User: The target is a bacterial DUF1285 domain-containing protein: MKPGDHPDFYRLAPPPGASRESTIRLDKEGRFWHDGERVEHQAMEQALRSWVASHPDDGRPILTNGYDWCYFQVDDAPLFVSALHVSGDAATLVLFDGTEEALDPAVLSLGVDGVVYARVRGGKLEARFSRHAQTQLEPLLVNAEPPTLALGGREVVLPARTASGSGERTTHRPTG
The starting design is a 77-residue minibinder: MSYVDIDELFEFLFENAELFLYEVEEILDYFMDRNPGPYDIDDEEDREAFSDFLDWLRDELGVDDDVIDELRERYLD

Modelled complex:
């Protein structure tokens, strides 16, 4: 049993001399940076991708390997959809850590730049579609205005993306 | 091939060494600062450099002797 399986894991003090903040940053294109330098080792970057999670108390993006956890900087979204596999009436999101989730069109939203985002991990985290994944999504779009996706006998209008971070504008006047 | 497979090394290390995240950052620093590799295990200098990295993992990061011994067996024996 790893420490991360314990219910109080995310509330423990950091190891002596350590901080819950890190100098790791995930940019809007899905690349990791450490101390302002690009993480270029493939295995290291793949490990970081696999450690992305959300803190259960505040919902902030974290890295955890099951033995420890830390906050990291996320420029846009903490996860990415690298591919979309469509088979008949169903579709599967492939996330950048190689995990898969069934696509529920109701979790999708459209950013101001035309990029699609999905709520994943039970709604706890947001994933930005890669250009490749957007190309794979295009055959499911049945209307451009309003943007409407059809899958499995459902049609879903894609709402405008609502950013989850502090300081962003919403489409409504009240902040929420 | 006589080179250490970096992908295989990191997979083993991250699965077995029970690292704190600040220790992962120190490993990142080690590789980014020194820009080591690839380690050719048939080359005396590269063998020594890789052995030094394993000693650093044990001595500075406290990685368990069992993990270090397995890495030595896999790559240096």
């Amino acid at each position: 049993m790893k420490p991360g399986d314990h219910p109080d894991f995310y509330r423990l003090a950091p190891p002596p001399g350590a901080s819950r903040e890190s100098t790791i940053r995930l940019d809007k294109e899905g690349r990791f940076w450490h101390d302002g330098e690009r993480v270029e080792h493939q295995a290291m970057e793949q490990a970081l991708r696999s450690w992305v999670a959300s803190h259960p108390d505040d919902g902030r993006p974290i890295l955890t390997n099951g033995y420890d956890w830390c906050y990291f900087q996320v420029d846009d979204a903490p996860l990415f959809v690298s591919a979309l596999h469509v088979s008949g009436d169903a579709a599967t999101l492939v996330l950048f850590d190689g995990t898969e989730e069934a696509l529920d069109p109701a979790v999708l939203s459209l950013g101001v730049d035309g990029v699609v985002y999905a709520r994943v991990r039970g709604g706890k985290l947001e994933a930005r579609f890669s250009r490749h994944a957007q190309t794979q999504l295009e055959p499911l779009l049945v209307n451009a205005e309003p943007p409407t996706l059809a899958l499995g006998g459902r049609e879903v209008v894609l709402p405008a993306r609502t950013a989850s971070g502090s300081g962003e504008r919403t489409t409504h006047r009240p902040t929420g | 091939m006589s080179y250490v497979d970096i992908d295989e090394l990191f997979e083993f290390l991250f699965e077995n060494a029970e690292l704190f995240l600040y220790e992962v950052e120190e490993i990142l620093d080690y590789f980014m600062d020194r820009n080591p590799g690839p380690y050719d295990i048939d080359d005396e200098e590269d063998r020594e450099a890789f052995s030094d990295f394993l000693d650093w993992l044990r001595d500075e990061l406290g990685v368990d002797d069992d993990v270090i011994d397995e890495l030595r067996e896999r790559y240096l024996d």
Where do they meet?

Expert: The binder's first helix lies against target His41, Ala43, Met44, Ala47 and Trp51. A loop passes target Asn65 and Tyr67, and the second helix runs from target Pro15 and Asp68 to Cys70 across to His34 and Glu37. All structures and outcomes here are computed predictions, and none comes from an assay. Each round mutates the binder and is compared with the template, the best design so far.

User: Does binding get worse or better with Glu18Ser and Glu25Arg?

Expert: Worse, most likely, so the template stays. Loop residue 18 still touches target Tyr67. On the second helix, Glu25 lies against target Ser22, Ile24 and His34 and hydrogen-bonds to the Thr23 and His34 backbones, whereas arginine only leans on His34. Those lost contacts may explain the decline.

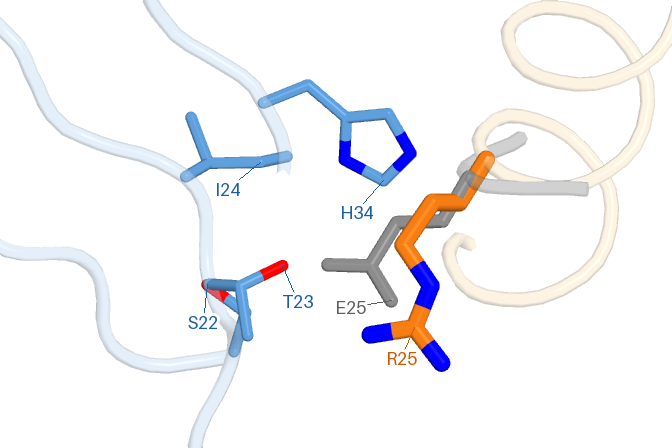
Glu25Arg near target Ser22, Thr23, Ile24 and His34, with the old side chain gray, the new one orange and the target blue. Dashes in these pictures mark polar contacts in a single prediction; the description keeps to bonds found in a majority of the models.

User: Do Phe20Asp, Leu21Ile, Tyr22Phe and Met32Arg make a stronger binder or a weaker one?

Expert: A stronger one, by prediction, and it becomes the template. Ile21 keeps leucine's place against target Trp51, Asp68, Trp69 and Cys70, trading a backbone hydrogen bond for contact with Leu63. Phe22 adds target Ser19, Asp68 and Cys70 to tyrosine's Pro15 and Ala18. Arg32 forms a salt bridge with target Asp35 that methionine cannot. Together these may outweigh placing Asp20 beside the like-charged target Asp68.

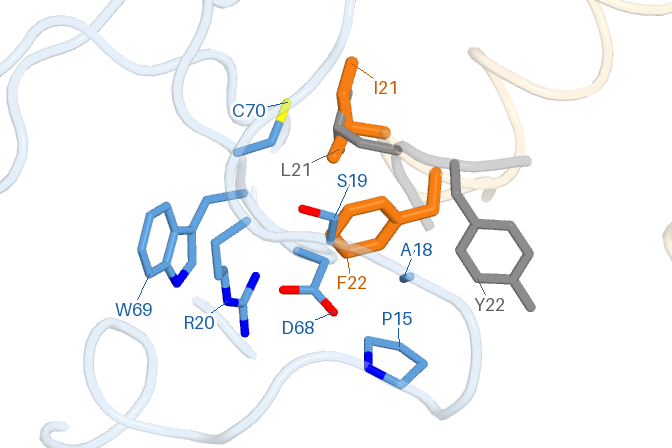
Leu21Ile and Tyr22Phe near target Pro15, Ala18, Ser19 and Asp68 to Cys70.

User: Estimate whether Asp7Asn, Glu25Arg, Leu28Gly and Pro36Ile improve, impair or maintain binding.

Expert: They likely impair it severely and are dropped. No reliable complex emerges, so only the old contacts offer clues. Leu28 covers target His34, Val39 and Met44, which glycine cannot do, and glycine also destabilizes helices. Asp7 and Pro36 hydrogen-bond to target Ala43 and His41 respectively, so the blame could be shared.

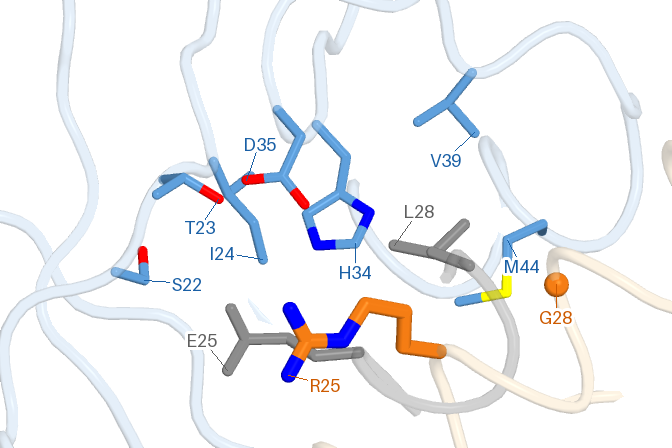
Glu25Arg and Leu28Gly near target Ile24, His34, Val39 and Met44.

User: Is the variant with Ile6Val, Phe14Asn, Leu19Met and Arg32Ala better than the template, worse or the same?

Expert: About the same in the predictions, so the template stands. Val6 still meets target His41, and Met19 keeps the backbone hydrogen bond to target Asn65. Asn14 gives up most of phenylalanine's packing on target Met44, Ala47 and Trp51, and Ala32 loses the salt bridge. New contacts, including a Glu25 hydrogen bond to target His34, may compensate.

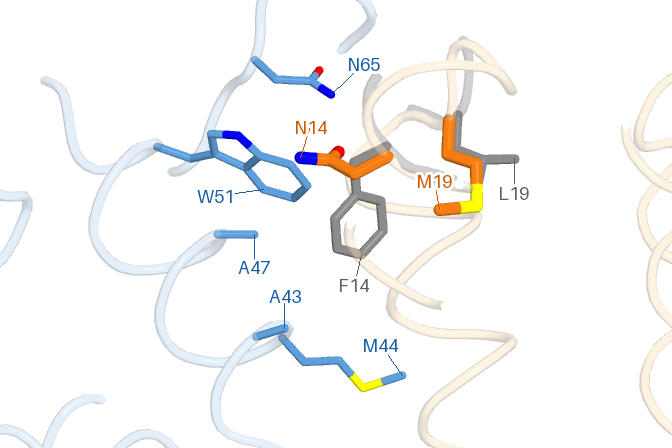
Phe14Asn and Leu19Met near target Met44, Ala47, Trp51 and Asn65.

User: With Phe14Tyr, Ile21Val, Leu28Ile and Phe31Arg, does binding get better or worse?

Expert: Much worse, most likely, and none is kept. Tyr14 loses target Met44 and Trp51, Val21 loses Leu63 and Asp68, and Ile28 loses Val39. Arg31 replaces ring packing on target His41 with a hydrogen bond. Packing thins in several places, so no single culprit stands out.

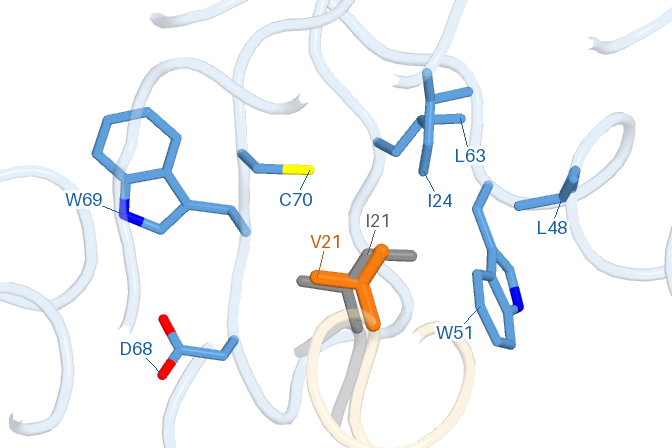
Ile21Val near target Trp51, Leu63 and Asp68 to Cys70.

User: Which describes Ile21Phe, Val24Trp, Glu25Leu and Ile27Trp together, a stronger binder or a weaker one?

Expert: A far weaker one, as modelled, with no trustworthy pose, so the template remains. Ile21, Val24 and Ile27 already sit against the target surface around Trp51 and Met44. Large rings there plausibly crowd the second helix away.

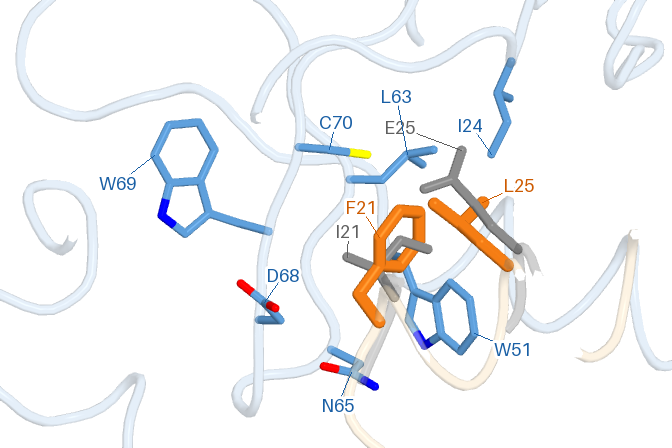
Ile21Phe and Glu25Leu near target Ile24, Trp51, Leu63 and Trp69.

User: Do Phe14Met, Asp20Leu, Glu25Ser and Arg32Asn improve, impair or maintain binding?

Expert: They likely maintain it, leaving the template unchanged. Flexible, nonpolar Met14 covers the same target residues as phenylalanine. Leu20 removes the like charge beside target Asp68 and swaps Tyr67 for Pro15. Ser25 only grazes target Ile24 and His34, and Asn32 loses the salt bridge. Gains and losses may cancel.

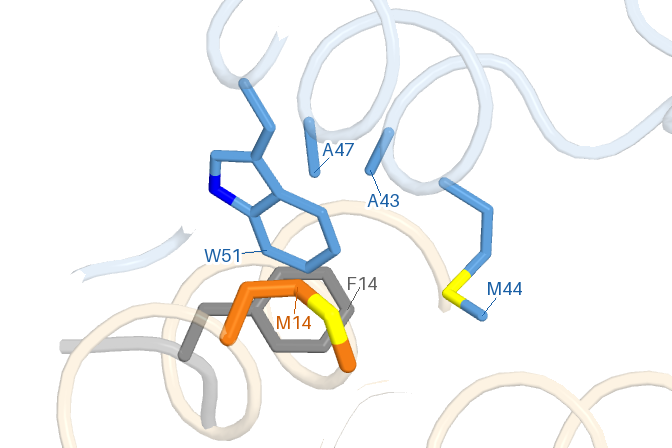
Phe14Met near target Ala43, Met44, Ala47 and Trp51.

User: Is a design with Glu18Gln, Phe22Leu, Glu25Leu and Phe31Lys better, worse or the same?

Expert: Much worse, by prediction, so it is set aside. Gln18 and Lys31 keep their target partners, Tyr67 and His41, and Leu25 adds His34. Leu22, however, only brushes target Asp68, abandoning the Pro15, Ala18, Ser19 and Cys70 that the ring covers. That is the most visible loss, though it isn't isolated.

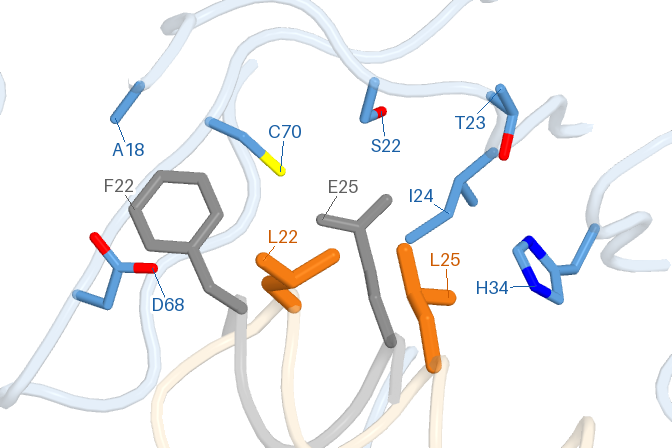
Phe22Leu and Glu25Leu near target Ala18, Ile24, His34, Asp68 and Cys70.

User: Does binding get worse or better with Glu18Lys, Asp20Asn, Ile21Thr and Phe22His?

Expert: Worse, most likely, and the template holds. Lys18 and Asn20 still touch target Tyr67. Thr21 hydrogen-bonds to target Asp68 but leaves Trp51, Leu63, Trp69 and Cys70, while His22 retains only Ala18. A polar bond seems poor compensation for so much nonpolar packing.

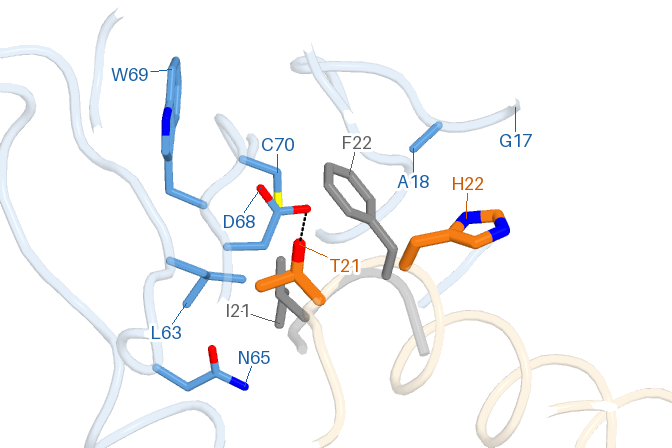
Ile21Thr and Phe22His near target Ala18, Leu63 and Asp68 to Cys70.

User: Do Asp20Leu and Phe31Asn give a stronger binder than the template or a weaker one?

Expert: A weaker one, the predictions say, so neither is kept. Leu20 again meets target Pro15 and Asp68, while Asn31 loses the ring's contact with target His41. Since Asp20Leu also appears in a neutral round, Phe31Asn is the likelier cause.

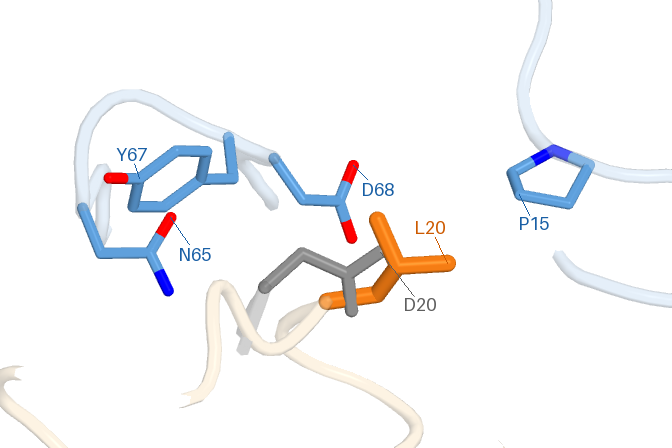
Asp20Leu near target Pro15, Asn65, Tyr67 and Asp68.

User: Estimate whether Glu25Asp and Asp29Ser improve, impair or maintain binding.

Expert: They likely improve it, giving a new template. Where Glu25 rests on target Ile24, the shorter Asp25 packs against target His34 and hydrogen-bonds to it. Ser29 surrenders its own bond to His34 but removes a negative charge near target Asp35. The pair seems to preserve the histidine bond with less repulsion. Phe31 also leaves target His41, so that contact appears dispensable here.

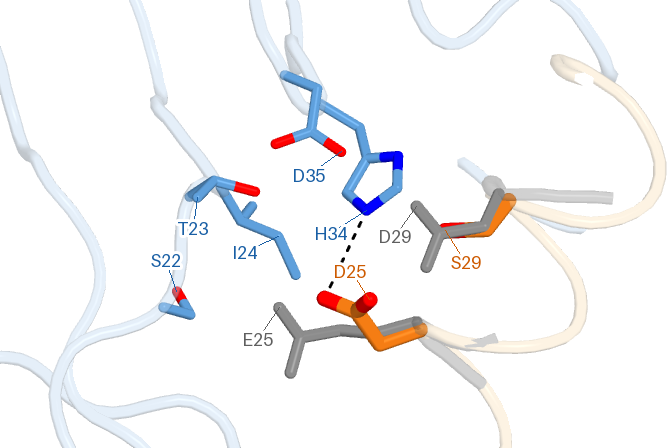
Glu25Asp and Asp29Ser near target Ile24, His34 and Asp35.

User: Is the variant with Asp33Glu and Asp64Ser better, worse or the same?

Expert: The same, near enough, in the predictions, and neither is adopted. These positions make no lasting target contact before or after, which fits the result.

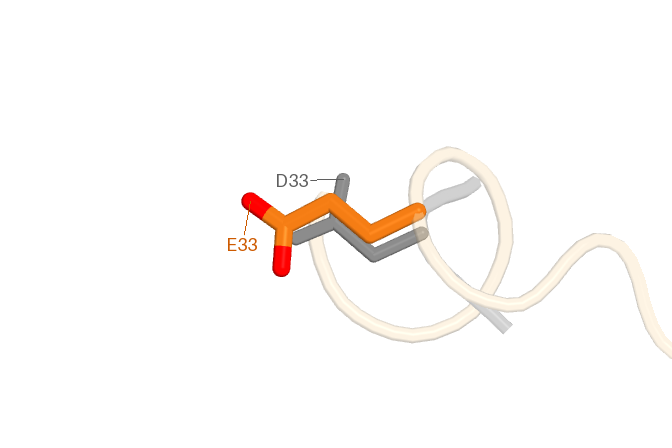
Asp33Glu, with no target residue close enough to draw.

User: Do Phe10Leu and Ile21Val make binding worse or better?

Expert: Most likely neither, so the template stays. Leu10 keeps target His41 and Met44 and adds Ala43. Val21 retains all of isoleucine's partners and adds target Thr64. Valine can apparently serve here, so the earlier decline with Ile21Val may depend on the accompanying mutations.

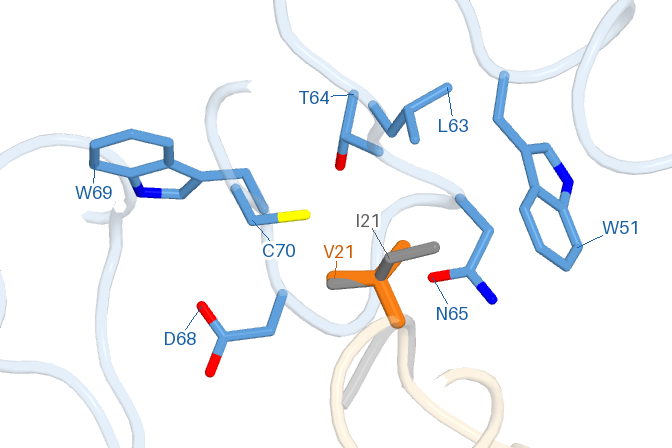
Ile21Val near target Trp51, Leu63, Thr64 and Asp68 to Cys70.

User: With Phe14Leu, Glu18Asp, Phe22Glu and Asp33Ser, is the binder stronger or weaker?

Expert: Far weaker, as computed, and it is discarded. Its placement is too uncertain to read contacts from. Glu22 would put a negative charge near target Asp68 and remove the ring against Pro15, Ala18 and Cys70. That is a plausible cause, though Phe14's packing also changes.

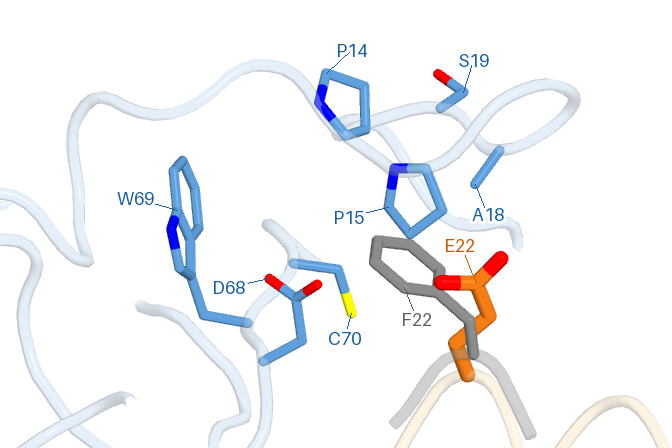
Phe22Glu, overlaid on the template's pose, near target Pro15, Ala18, Asp68 and Cys70.

User: Would Ile21Thr and Leu28Lys improve, impair or maintain binding?

Expert: They likely impair it greatly, with no dependable pose, and are not carried forward. Threonine would bring a hydroxyl toward target Trp51 and Leu63, and lysine a charge toward Val39 and Met44. Burying polar groups is costly, and either could contribute.

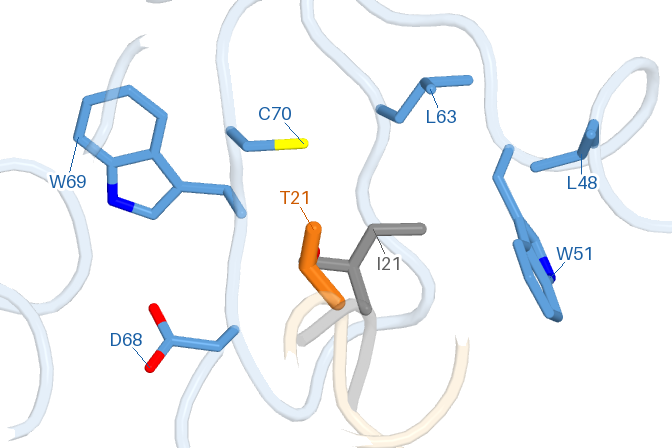
Ile21Thr, overlaid on the template's pose, near target Trp51, Leu63 and Trp69.

User: How does a design with Glu11Ile, Glu26Lys, Pro36Ala and Tyr39Trp compare: better, worse or the same?

Expert: Better, by prediction, and it becomes the template. On the first helix, Glu11 hardly reaches target Ala43, whereas nonpolar Ile11 settles against it. Phe22 also regains target Ser19. The other mutated positions make no persistent target contact, but could act through the binder's fold or charge, so Ile11 cannot take sole credit.

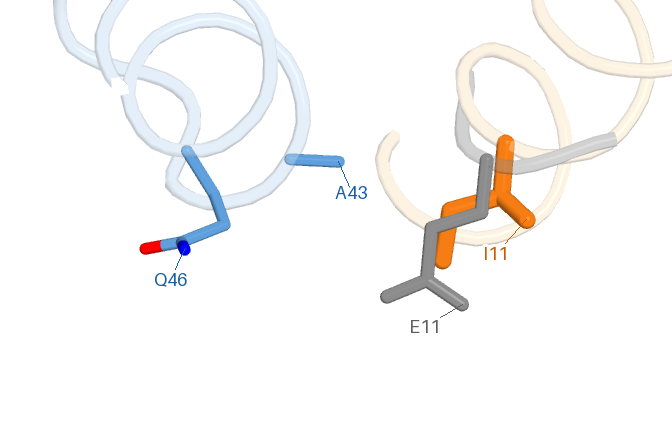
Glu11Ile near target Ala43 and Gln46.

User: Does binding get worse or better with Asp25Glu and Ile27Phe?

Expert: Worse, most likely, so both are dropped. Glu25 keeps the hydrogen bond to target His34 and adds Ile24, while Phe27 packs against target Met44, which isoleucine only skims. The added contacts don't explain the decline.

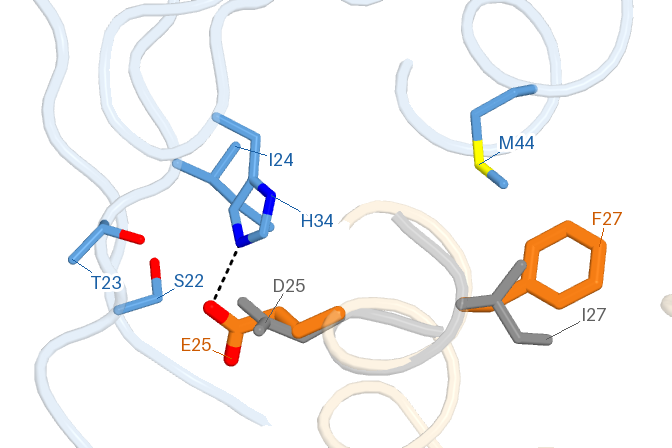
Asp25Glu and Ile27Phe near target Ile24, His34 and Met44.

User: Do Phe10Trp, Ile11Leu, Ile21Glu and Phe22Met make a stronger binder or a weaker one?

Expert: A much weaker one is predicted, with no convincing complex, and the template is retained. Glu21 would place a charge between target Trp51, Leu63 and Asp68, and Met22 removes the ring spanning target Pro14 to Cys70's side of the site. Trp10 might also crowd target His41 and Met44.

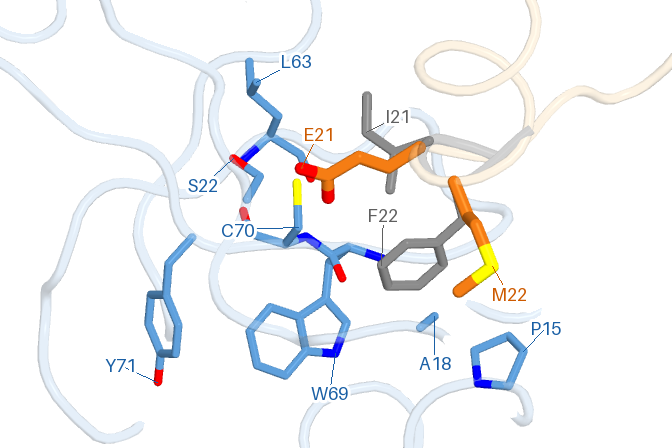
Ile21Glu and Phe22Met, overlaid on the template's pose, near target Pro15, Ala18, Leu63 and Cys70.

User: Which design comes out best overall?

Expert: The template from round sixteen: MSYVDIDELFIFLFENAELDIFEVDKILSYFRDRNAGPWDIDDEEDREAFSDFLDWLRDELGVDDDVIDELRERYLD
It carries Glu11Ile, Phe20Asp, Leu21Ile, Tyr22Phe, Glu25Asp, Glu26Lys, Asp29Ser, Met32Arg, Pro36Ala and Tyr39Trp. It is predicted to bind far better than the start, with a confidently modelled interface.

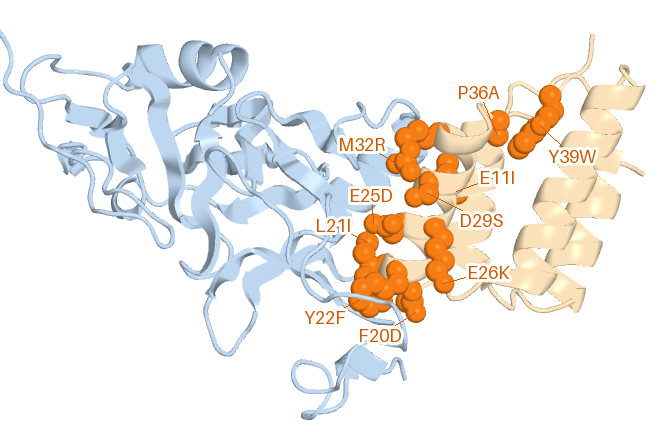
The final complex, with the target pale blue, the binder pale orange and side chains that differ from the start as orange spheres.

User: What does this target want from a binder?

Expert: The predictions favor a nonpolar core on the second helix: isoleucine or valine at 21 against target Trp51, Leu63, Trp69 and Cys70, phenylalanine at 22 against Pro15 and Ala18, and leucine at 28 over Val39 and Met44. On the first helix, they favor phenylalanine or leucine at 10 and isoleucine at 11, around target His41 to Met44, while 14 accepts some substitutions.

Near target His34 and Asp35, they favor Asp25 paired with uncharged Ser29. Arg32 adds a salt bridge, though variants without it can hold level.

Because mutations come in groups, the cautions are inferences. The predictions disfavor polar or charged side chains at 21, 22, 28 and 31, glycine at 28, arginine at 25, and bulky rings at 21, 24 and 27.